Designing a minibinder against a Microbispora sensor histidine kinase

A methionine, the very first residue of the target chain, sits at one edge of a largely helical site where nonpolar side chains mingle with charged ones. The target is a sensor histidine kinase from Microbispora, possibly a single domain of it, and the binder has 65 residues and two helices. Every structure and binding outcome here is a prediction from modeled complexes, not a measurement.

Target sequence: MGFTVDAAGNALKADPERARGLLTQIRTQVAEAGAGVRRLVRGLRPPELAQLGLAGAVEHTAATLGAGGVEIEVTAGDVSGLPAAVEVTAYLVAREALTNAVRHGGPRRCAVRLGRTTDGFELSVRDDGSGLAPEAVPGVGLTSMRERVEELDGKLTIDAAPGGGTVVAAWIPL

Starting binder: NILRIIPRAFYFESKAKRAVDILDDFIEEVDDDDDDDDKLEKAFEKLENYIKEFLKQLIIFIQNL

The predicted pose of the binder on its target:
Amino acid sequence: MGFTVDAAGNALKADPERARGLLTQIRTQVAEAGAGVRRLVRGLRPPELAQLGLAGAVEHTAATLGAGGVEIEVTAGDVSGLPAAVEVTAYLVAREALTNAVRHGGPRRCAVRLGRTTDGFELSVRDDGSGLAPEAVPGVGLTSMRERVEELDGKLTIDAAPGGGTVVAAWIPL
Amino acid sequence: NILRIIPRAFYFESKAKRAVDILDDFIEEVDDDDDDDDKLEKAFEKLENYIKEFLKQLIIFIQNL
């Protein structure tokens, strides 16, 4: 495929019909690569997300994690029409942040907020636990999710909450 | 780790759709019998960078599955 791109560029001036044919071949191969990636991960989409949608999947995760006594409130705004990559990323970030909150810091309450904003999509997970140690480093899971959010041109932050606890916040442009 | 793989796969699907759109738009410019070879060549450079970066990252992704 890389050689085909080079050949198309070389033909642009001298042989536009050949360049068009090469570009069409590239288009077909790119579309096939996208379809192949989708086929590879088909069935690996989190079943809760497929069955319940983003808000329902987050609520399901909260119910599961809160069974041990942590009170988890979920506030979902408009989550309709999100690109699949945004939706999957949002769910996985919320799940990882909630898991970290429940398992670390000993909170009594967590709050999850998510929804579309004027210029994007936002998600936050706040807990009232012990918060970040002064030299704390985010876990491997949240570091990986930061990378996924940044691939979508978004931003993920992890901060100490005023009054105790941790806030994990993500924003993704739409 | 499968949970890391899933978001990246949807990301690559999204990038592929974007790349197809960029290619379709550029192919129309080639068909338009344009009169500015320098403009066409600059537009191709942007397309080339997008496609080559997409392929580079996709290959790395597949190699790390």

Each round mutates the binder in the working design, the best one so far.

Problem: Is predicted binding diminished by Glu13Leu, Ile27Glu and Lys52Glu together?

Solution: Yes, greatly, and no reliable pose emerges. In the working design, binder Glu13 and Lys52 form salt bridges with target Arg38 and Asp6, while Ile27 lies against target Arg20 and Leu23. Removing charge pairs and putting an acid near Asp6 could both hurt, but the mutations cannot be judged separately.

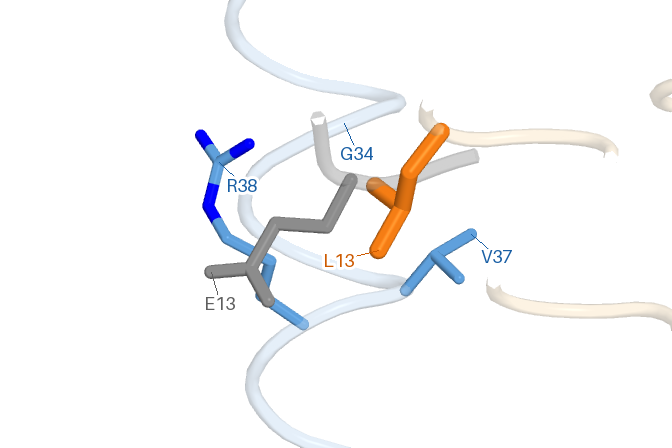
Glu13Leu beside target Gly34, Val37 and Arg38, with the old side chain gray, the new one orange and target residues blue. The close-ups each come from a single predicted structure, whose polar contacts are dashed; some don't hold up in repeat predictions, and the text doesn't count them.

Problem: How does Leu55Phe stack up against the working design in modeled binding?

Solution: Ahead of it, so Phe55 is kept. On the binder's second helix, leucine reaches only target Met1, whereas phenylalanine also meets Gln29 and Val30. The larger ring probably covers this mostly nonpolar patch better, and neighboring binder Phe54 now contacts target Ala33.

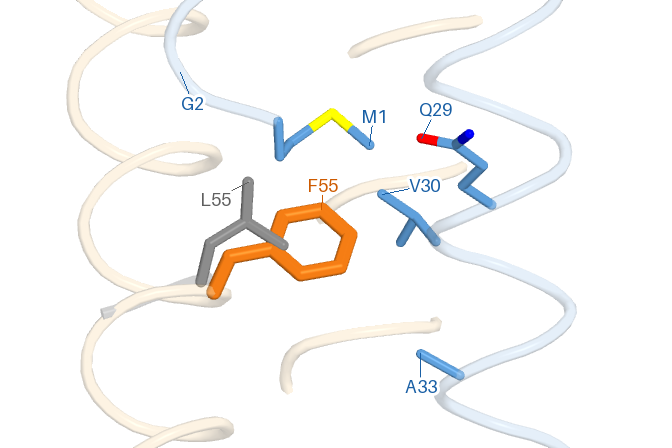
Leu55Phe with target Met1, Gln29, Val30 and Ala33.

Problem: If the Phe44Tyr variant were built, would it be expected to outbind the working design?

Solution: Probably not; they would be about even, and Phe44 stays. This second-helix ring rests on target Val5, Ala8, Gly9 and Leu12. Tyrosine trades packing against Val5 for a hydrogen bond to its backbone and also reaches target Leu23, with no clear net benefit.

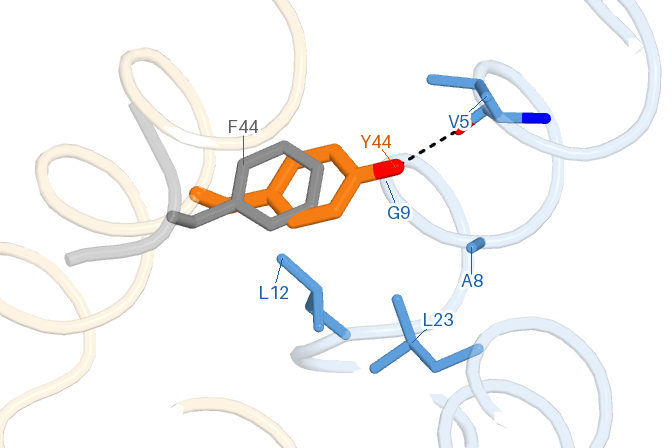
Phe44Tyr with target Val5, Ala8, Gly9, Leu12 and Leu23.

Problem: Will the target be bound less tightly in the model after Phe44Leu?

Solution: Yes, far less tightly, with no dependable pose. Tiny target Ala8 and Gly9 leave space that a broad ring can occupy. Leucine is hydrophobic too, so the likely shortcoming is its size and shape.

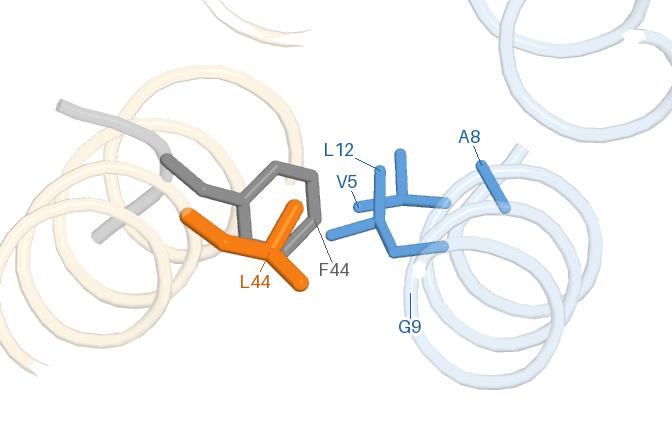
Phe44Leu with target Val5, Ala8, Gly9 and Leu12.

Problem: Is computed binding diminished in the variant with Ala9Leu, Phe44Asn and Ile51Tyr?

Solution: Yes, severely, and its placement is uncertain. Binder Ala9 normally touches target Val41, and Ile51 only grazes target Met1, Val5, Ile26 and Val30. Given the leucine result, losing the ring at 44 is a plausible cause, though the other mutations may contribute.

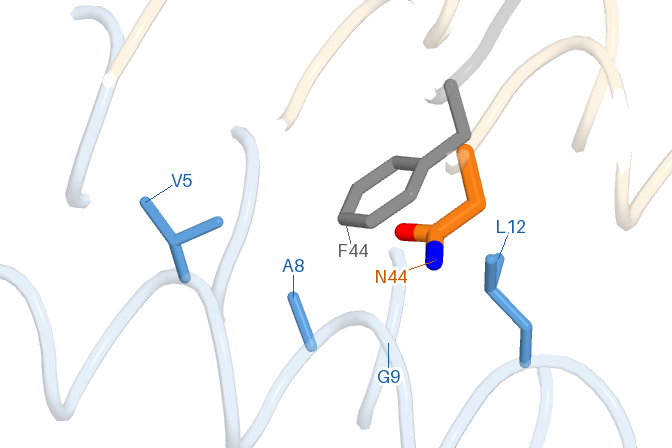
Phe44Asn with target Val5, Ala8, Gly9 and Leu12.

Problem: How does a variant with Ala9Gln, Phe10Lys, Glu13Gln and Phe26Leu compare in predicted binding?

Solution: It falls behind the working design. Binder Gln9 adds contacts with target Arg38 and Ala84, but Lys10 gives up the ring's packing on target Val41, Ala84, Ala85 and Val88. Binder Gln13 loses the salt bridge to target Arg38, and Leu26 keeps target Leu23 but not Leu12. Any of these first-helix losses could matter.

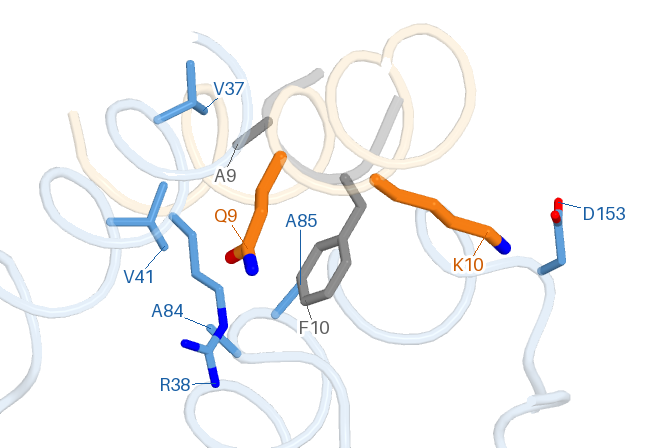
Ala9Gln and Phe10Lys near target Arg38, Val41, Ala84, Ala85 and Asp153, with the old binder laid onto the new pose.

Problem: Would a variant with Ala9Leu, Phe10Asp, Ala16Asn and Val30Tyr be expected to beat the working design?

Solution: Most likely, yes, and all four carry forward. Binder Val30 only brushes the target, but Tyr30 lies across target Leu12, Pro16, Ala19 and Arg20 and hydrogen-bonds to the Leu12 backbone. Binder Asn16 adds a hydrogen bond to the backbone of target Val30, Leu9 stays on target Val41, and Asp10 only skims target Ala85. The new anchors may outweigh the lost phenylalanine, but the pose also shifts, and no single mutation can claim the gain.

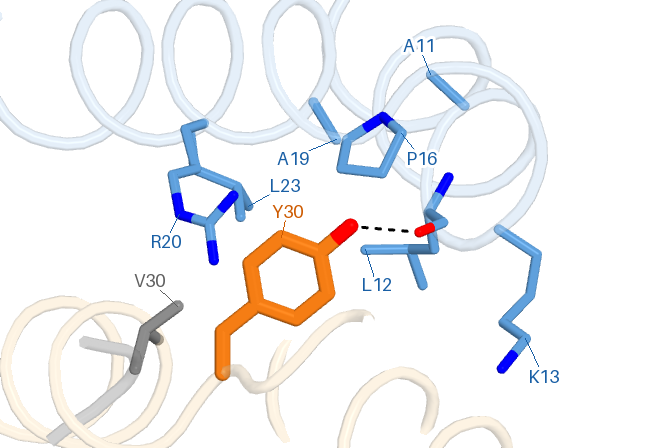
Val30Tyr with target Leu12, Pro16, Ala19, Arg20 and Leu23.

Problem: Is the target predicted to be held less tightly after Ile5Val, Phe12Tyr, Leu23Phe and Ile51Val?

Solution: Yes, much less tightly. Binder Tyr12 keeps target Val37 but loses Gly34, Phe23 keeps target Ile26 and Arg27 but loses Val30, and the hydrogen bond from binder Asn16 disappears. Binder Val5 adds target Leu44, and Val51 retains its partners. Bulkier side chains may unseat the middle of the first helix.

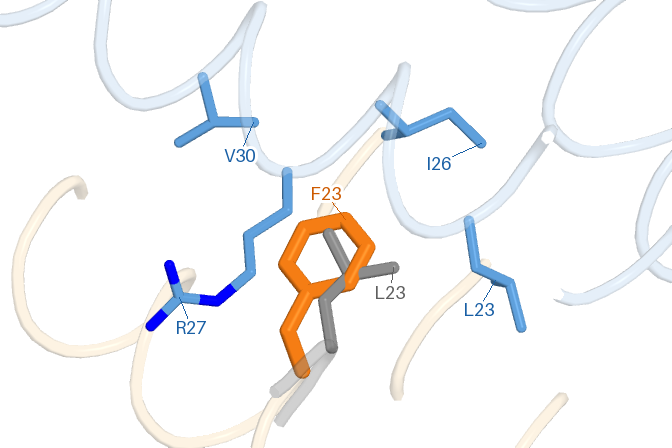
Leu23Phe with target Leu23, Ile26, Arg27 and Val30.

Problem: Is modeled binding diminished in the Phe54Arg variant?

Solution: Yes, sharply. Binder Phe54, on the second helix, covers target Val30 and Ala33, while arginine finds no lasting contact. A charged side chain seems poorly suited to this nonpolar spot, and a new salt bridge from binder Arg4 to target Glu151 does not compensate.

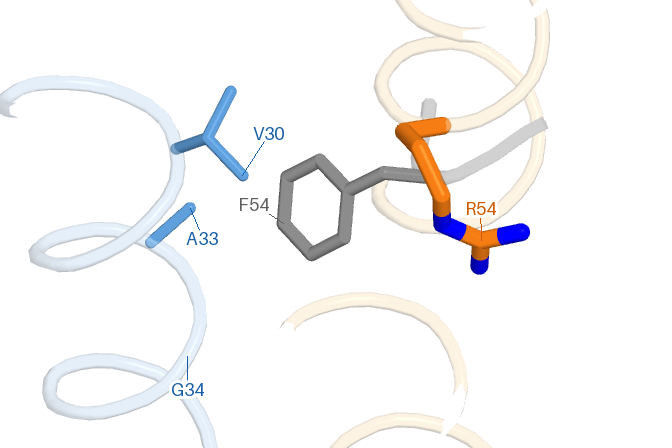
Phe54Arg with target Val30, Ala33 and Gly34.

Problem: How does Leu3Ile stack up against the working design on predicted binding?

Solution: Roughly level, so it is not adopted. Near the start of the first helix, either isomer rests against target Leu92 and Arg148, which suggests that branching matters little in this pose.

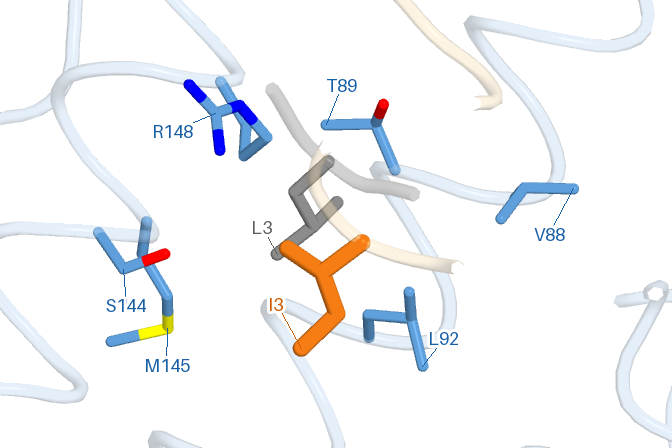
Leu3Ile with target Val88, Thr89, Leu92 and Arg148.

Problem: If built, would a variant with Leu9Tyr, Glu13Ile, Asn16Asp and Phe61His be expected to bind better?

Solution: Probably not; it falls far short and has no trustworthy pose. The mutations disturb binder Leu9 on target Val41, Phe61 on target Val37 and Val41, the Glu13 salt bridge to target Arg38, and the Asn16 bond to the target backbone. Aspartate lacks asparagine's hydrogen-bond donor, but that is only one possible cause.

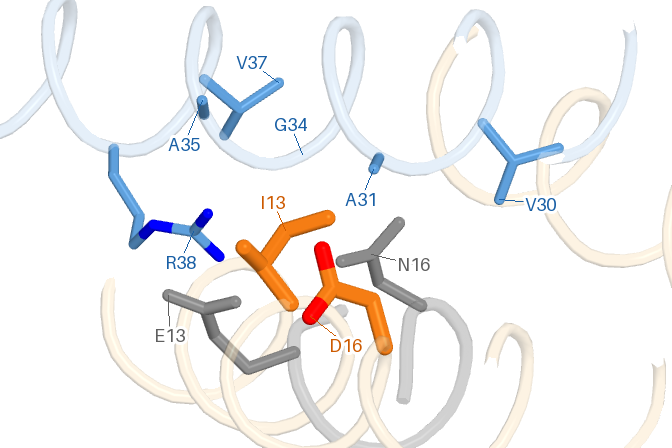
Glu13Ile and Asn16Asp near target Val30, Gly34 and Arg38, with the variant laid onto the earlier design's pose.

Problem: Will computed binding be looser after Ile51Val alone?

Solution: No, about equally tight, and Ile51 stays. The shorter second-helix side chain keeps target Ile26 and lets go of Val5. This mutation by itself is therefore unlikely to explain the large drop when it accompanied Ile5Val, Phe12Tyr and Leu23Phe.

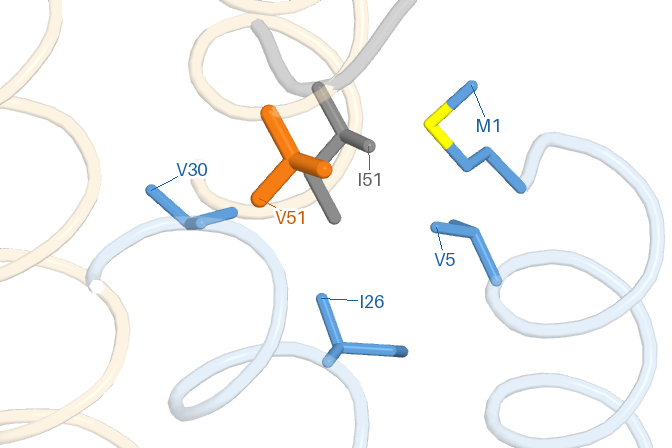
Ile51Val with target Met1, Val5, Ile26 and Val30.

Problem: Is predicted binding diminished in the Pro7Lys variant?

Solution: No; it is enhanced, and Lys7 joins the working design. Proline scarcely reaches target Glu151, whereas lysine hydrogen-bonds to that residue's backbone and lies against target Leu152. Its length and amino group probably help, and removing proline may also steady the first helix.

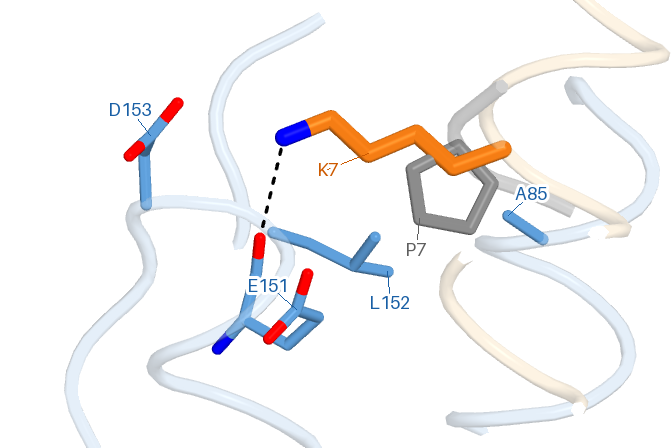
Pro7Lys with target Ala85, Glu151, Leu152 and Asp153.

Problem: Where does Leu23Thr stand against the working design in modeled binding?

Solution: Behind it. Midway along the first helix, leucine spans target Ile26, Arg27 and Val30, but threonine retains only Arg27. It appears too short and polar to cover the hydrophobic residues.

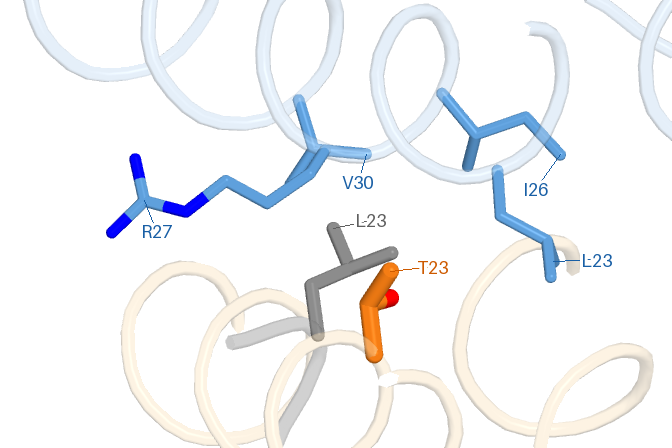
Leu23Thr with target Leu23, Ile26, Arg27 and Val30.

Problem: Would a variant with Leu3Ile, Ile6Val, Tyr30Pro and Glu48Asn be predicted to beat the working design?

Solution: Probably not; it would fall well short. Binder Pro30 touches only target Arg20, giving up tyrosine's broad packing and backbone hydrogen bond, and proline can distort a helix. Binder Ile3 exchanges target Ala85 for Thr89, Val6 exchanges target Leu44 for Val88, and Asn48 removes a like charge near target Asp6. Binder Asp10 also loses a hydrogen bond to the target Ala84 backbone. Tyr30Pro is a natural suspect, though it is not tested alone.

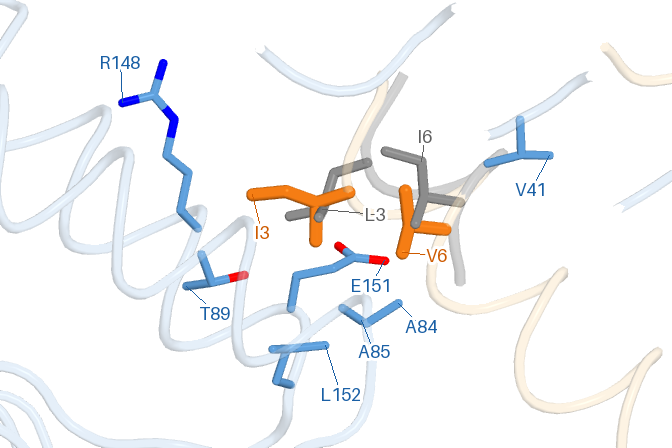
Leu3Ile and Ile6Val with target Val41, Ala84, Ala85, Thr89, Arg148 and Glu151.

Problem: Will the modeled target be bound less tightly after Asp24His?

Solution: Yes, less tightly. The first-helix aspartate forms a salt bridge with target Arg27, and histidine offers a hydrogen bond instead. The arginine apparently prefers a negative partner, although some second-helix packing is lost as well.

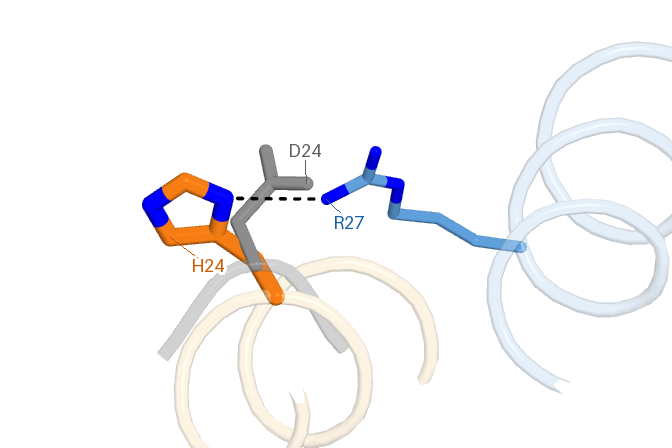
Asp24His with target Arg27.

Problem: Is computed binding diminished in the Ala19Gly variant?

Solution: No, it is essentially undiminished, and Ala19 remains. This first-helix alanine only grazes target Val30 and glycine makes no persistent contact, so there seems little to lose.

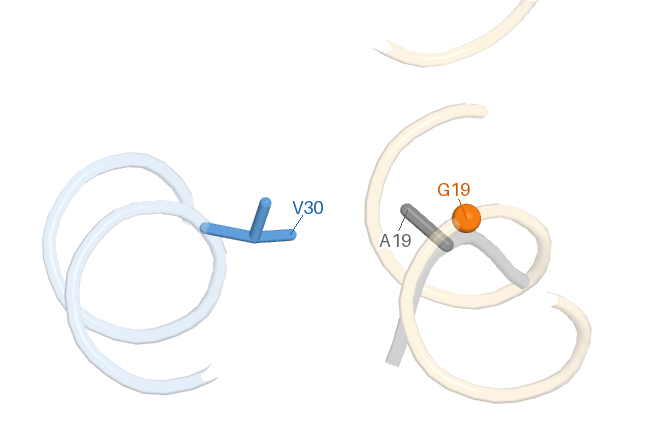
Ala19Gly with target Val30.

Problem: How does a variant with Leu3Ile, Ile6Leu and Phe44Tyr stack up in predicted binding?

Solution: Ahead of the working design, so all three are kept. Binder Ile3 leaves target Ala85 but adds Val88, Thr89 and Leu152, while Leu6 leaves target Ala84 but adds Val41 and Val88. Binder Tyr44 preserves the ring's packing and hydrogen-bonds to the target Val5 backbone. Leu3Ile and Phe44Tyr are each neutral alone in earlier designs, so the gain may come from Ile6Leu, the combination or the changed background.

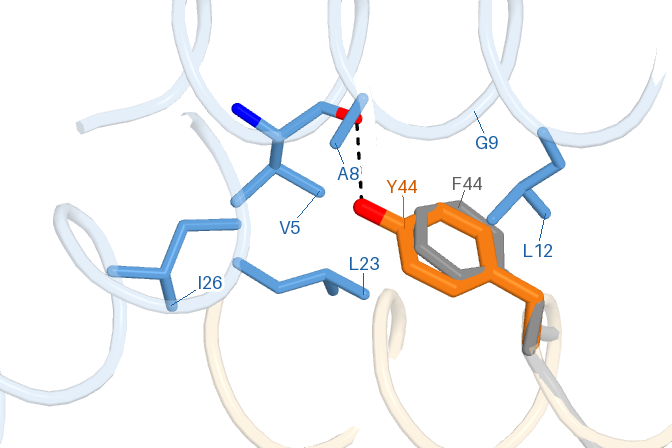
Phe44Tyr with target Val5, Ala8, Gly9, Leu12, Leu23 and Ile26.

That variant is the best overall, with a confidently modeled interface and predicted binding far better than the starting binder's.

Final binder: NIIRILKRLDYFESKNKRAVDILDDFIEEYDDDDDDDDKLEKAYEKLENYIKEFFKQLIIFIQNL

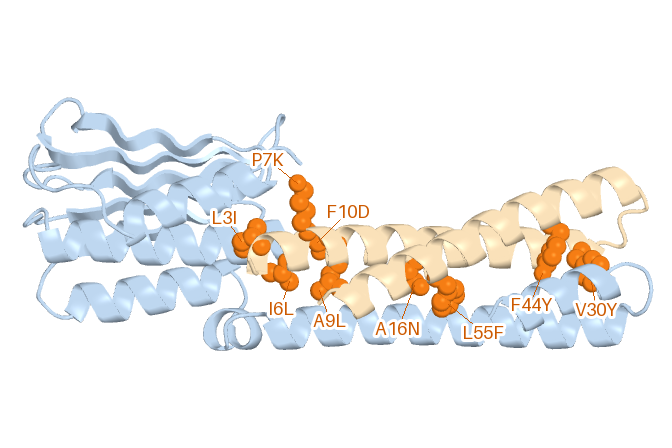
The whole final complex, with the target pale blue, the binder pale orange and side chains that differ from the start as orange spheres.

The predictions favor aromatic rings on the binder's second helix: phenylalanine or tyrosine at 44 over target Ala8 and Gly9, and phenylalanines at 54 and 55 on the patch formed by target Met1, Val30 and Ala33. On the first helix they favor leucine at 23 against target Ile26 and, as parts of combined mutations, aliphatic residues at 3, 6 and 9 against target Val41 and Val88.

Favored polar groups have specific partners. Binder Asp24 pairs with target Arg27, and Lys7 reaches the target Glu151 backbone. Binder Asp10, Asn16 and Tyr30 also bond to target backbone, though their individual worth is untested. The models argue against leucine at 44, arginine at 54, threonine at 23 and histidine at 24, and less certainly against proline at 30 or replacing Glu13 beside target Arg38. Positions 19 and 51 tolerate slightly smaller side chains.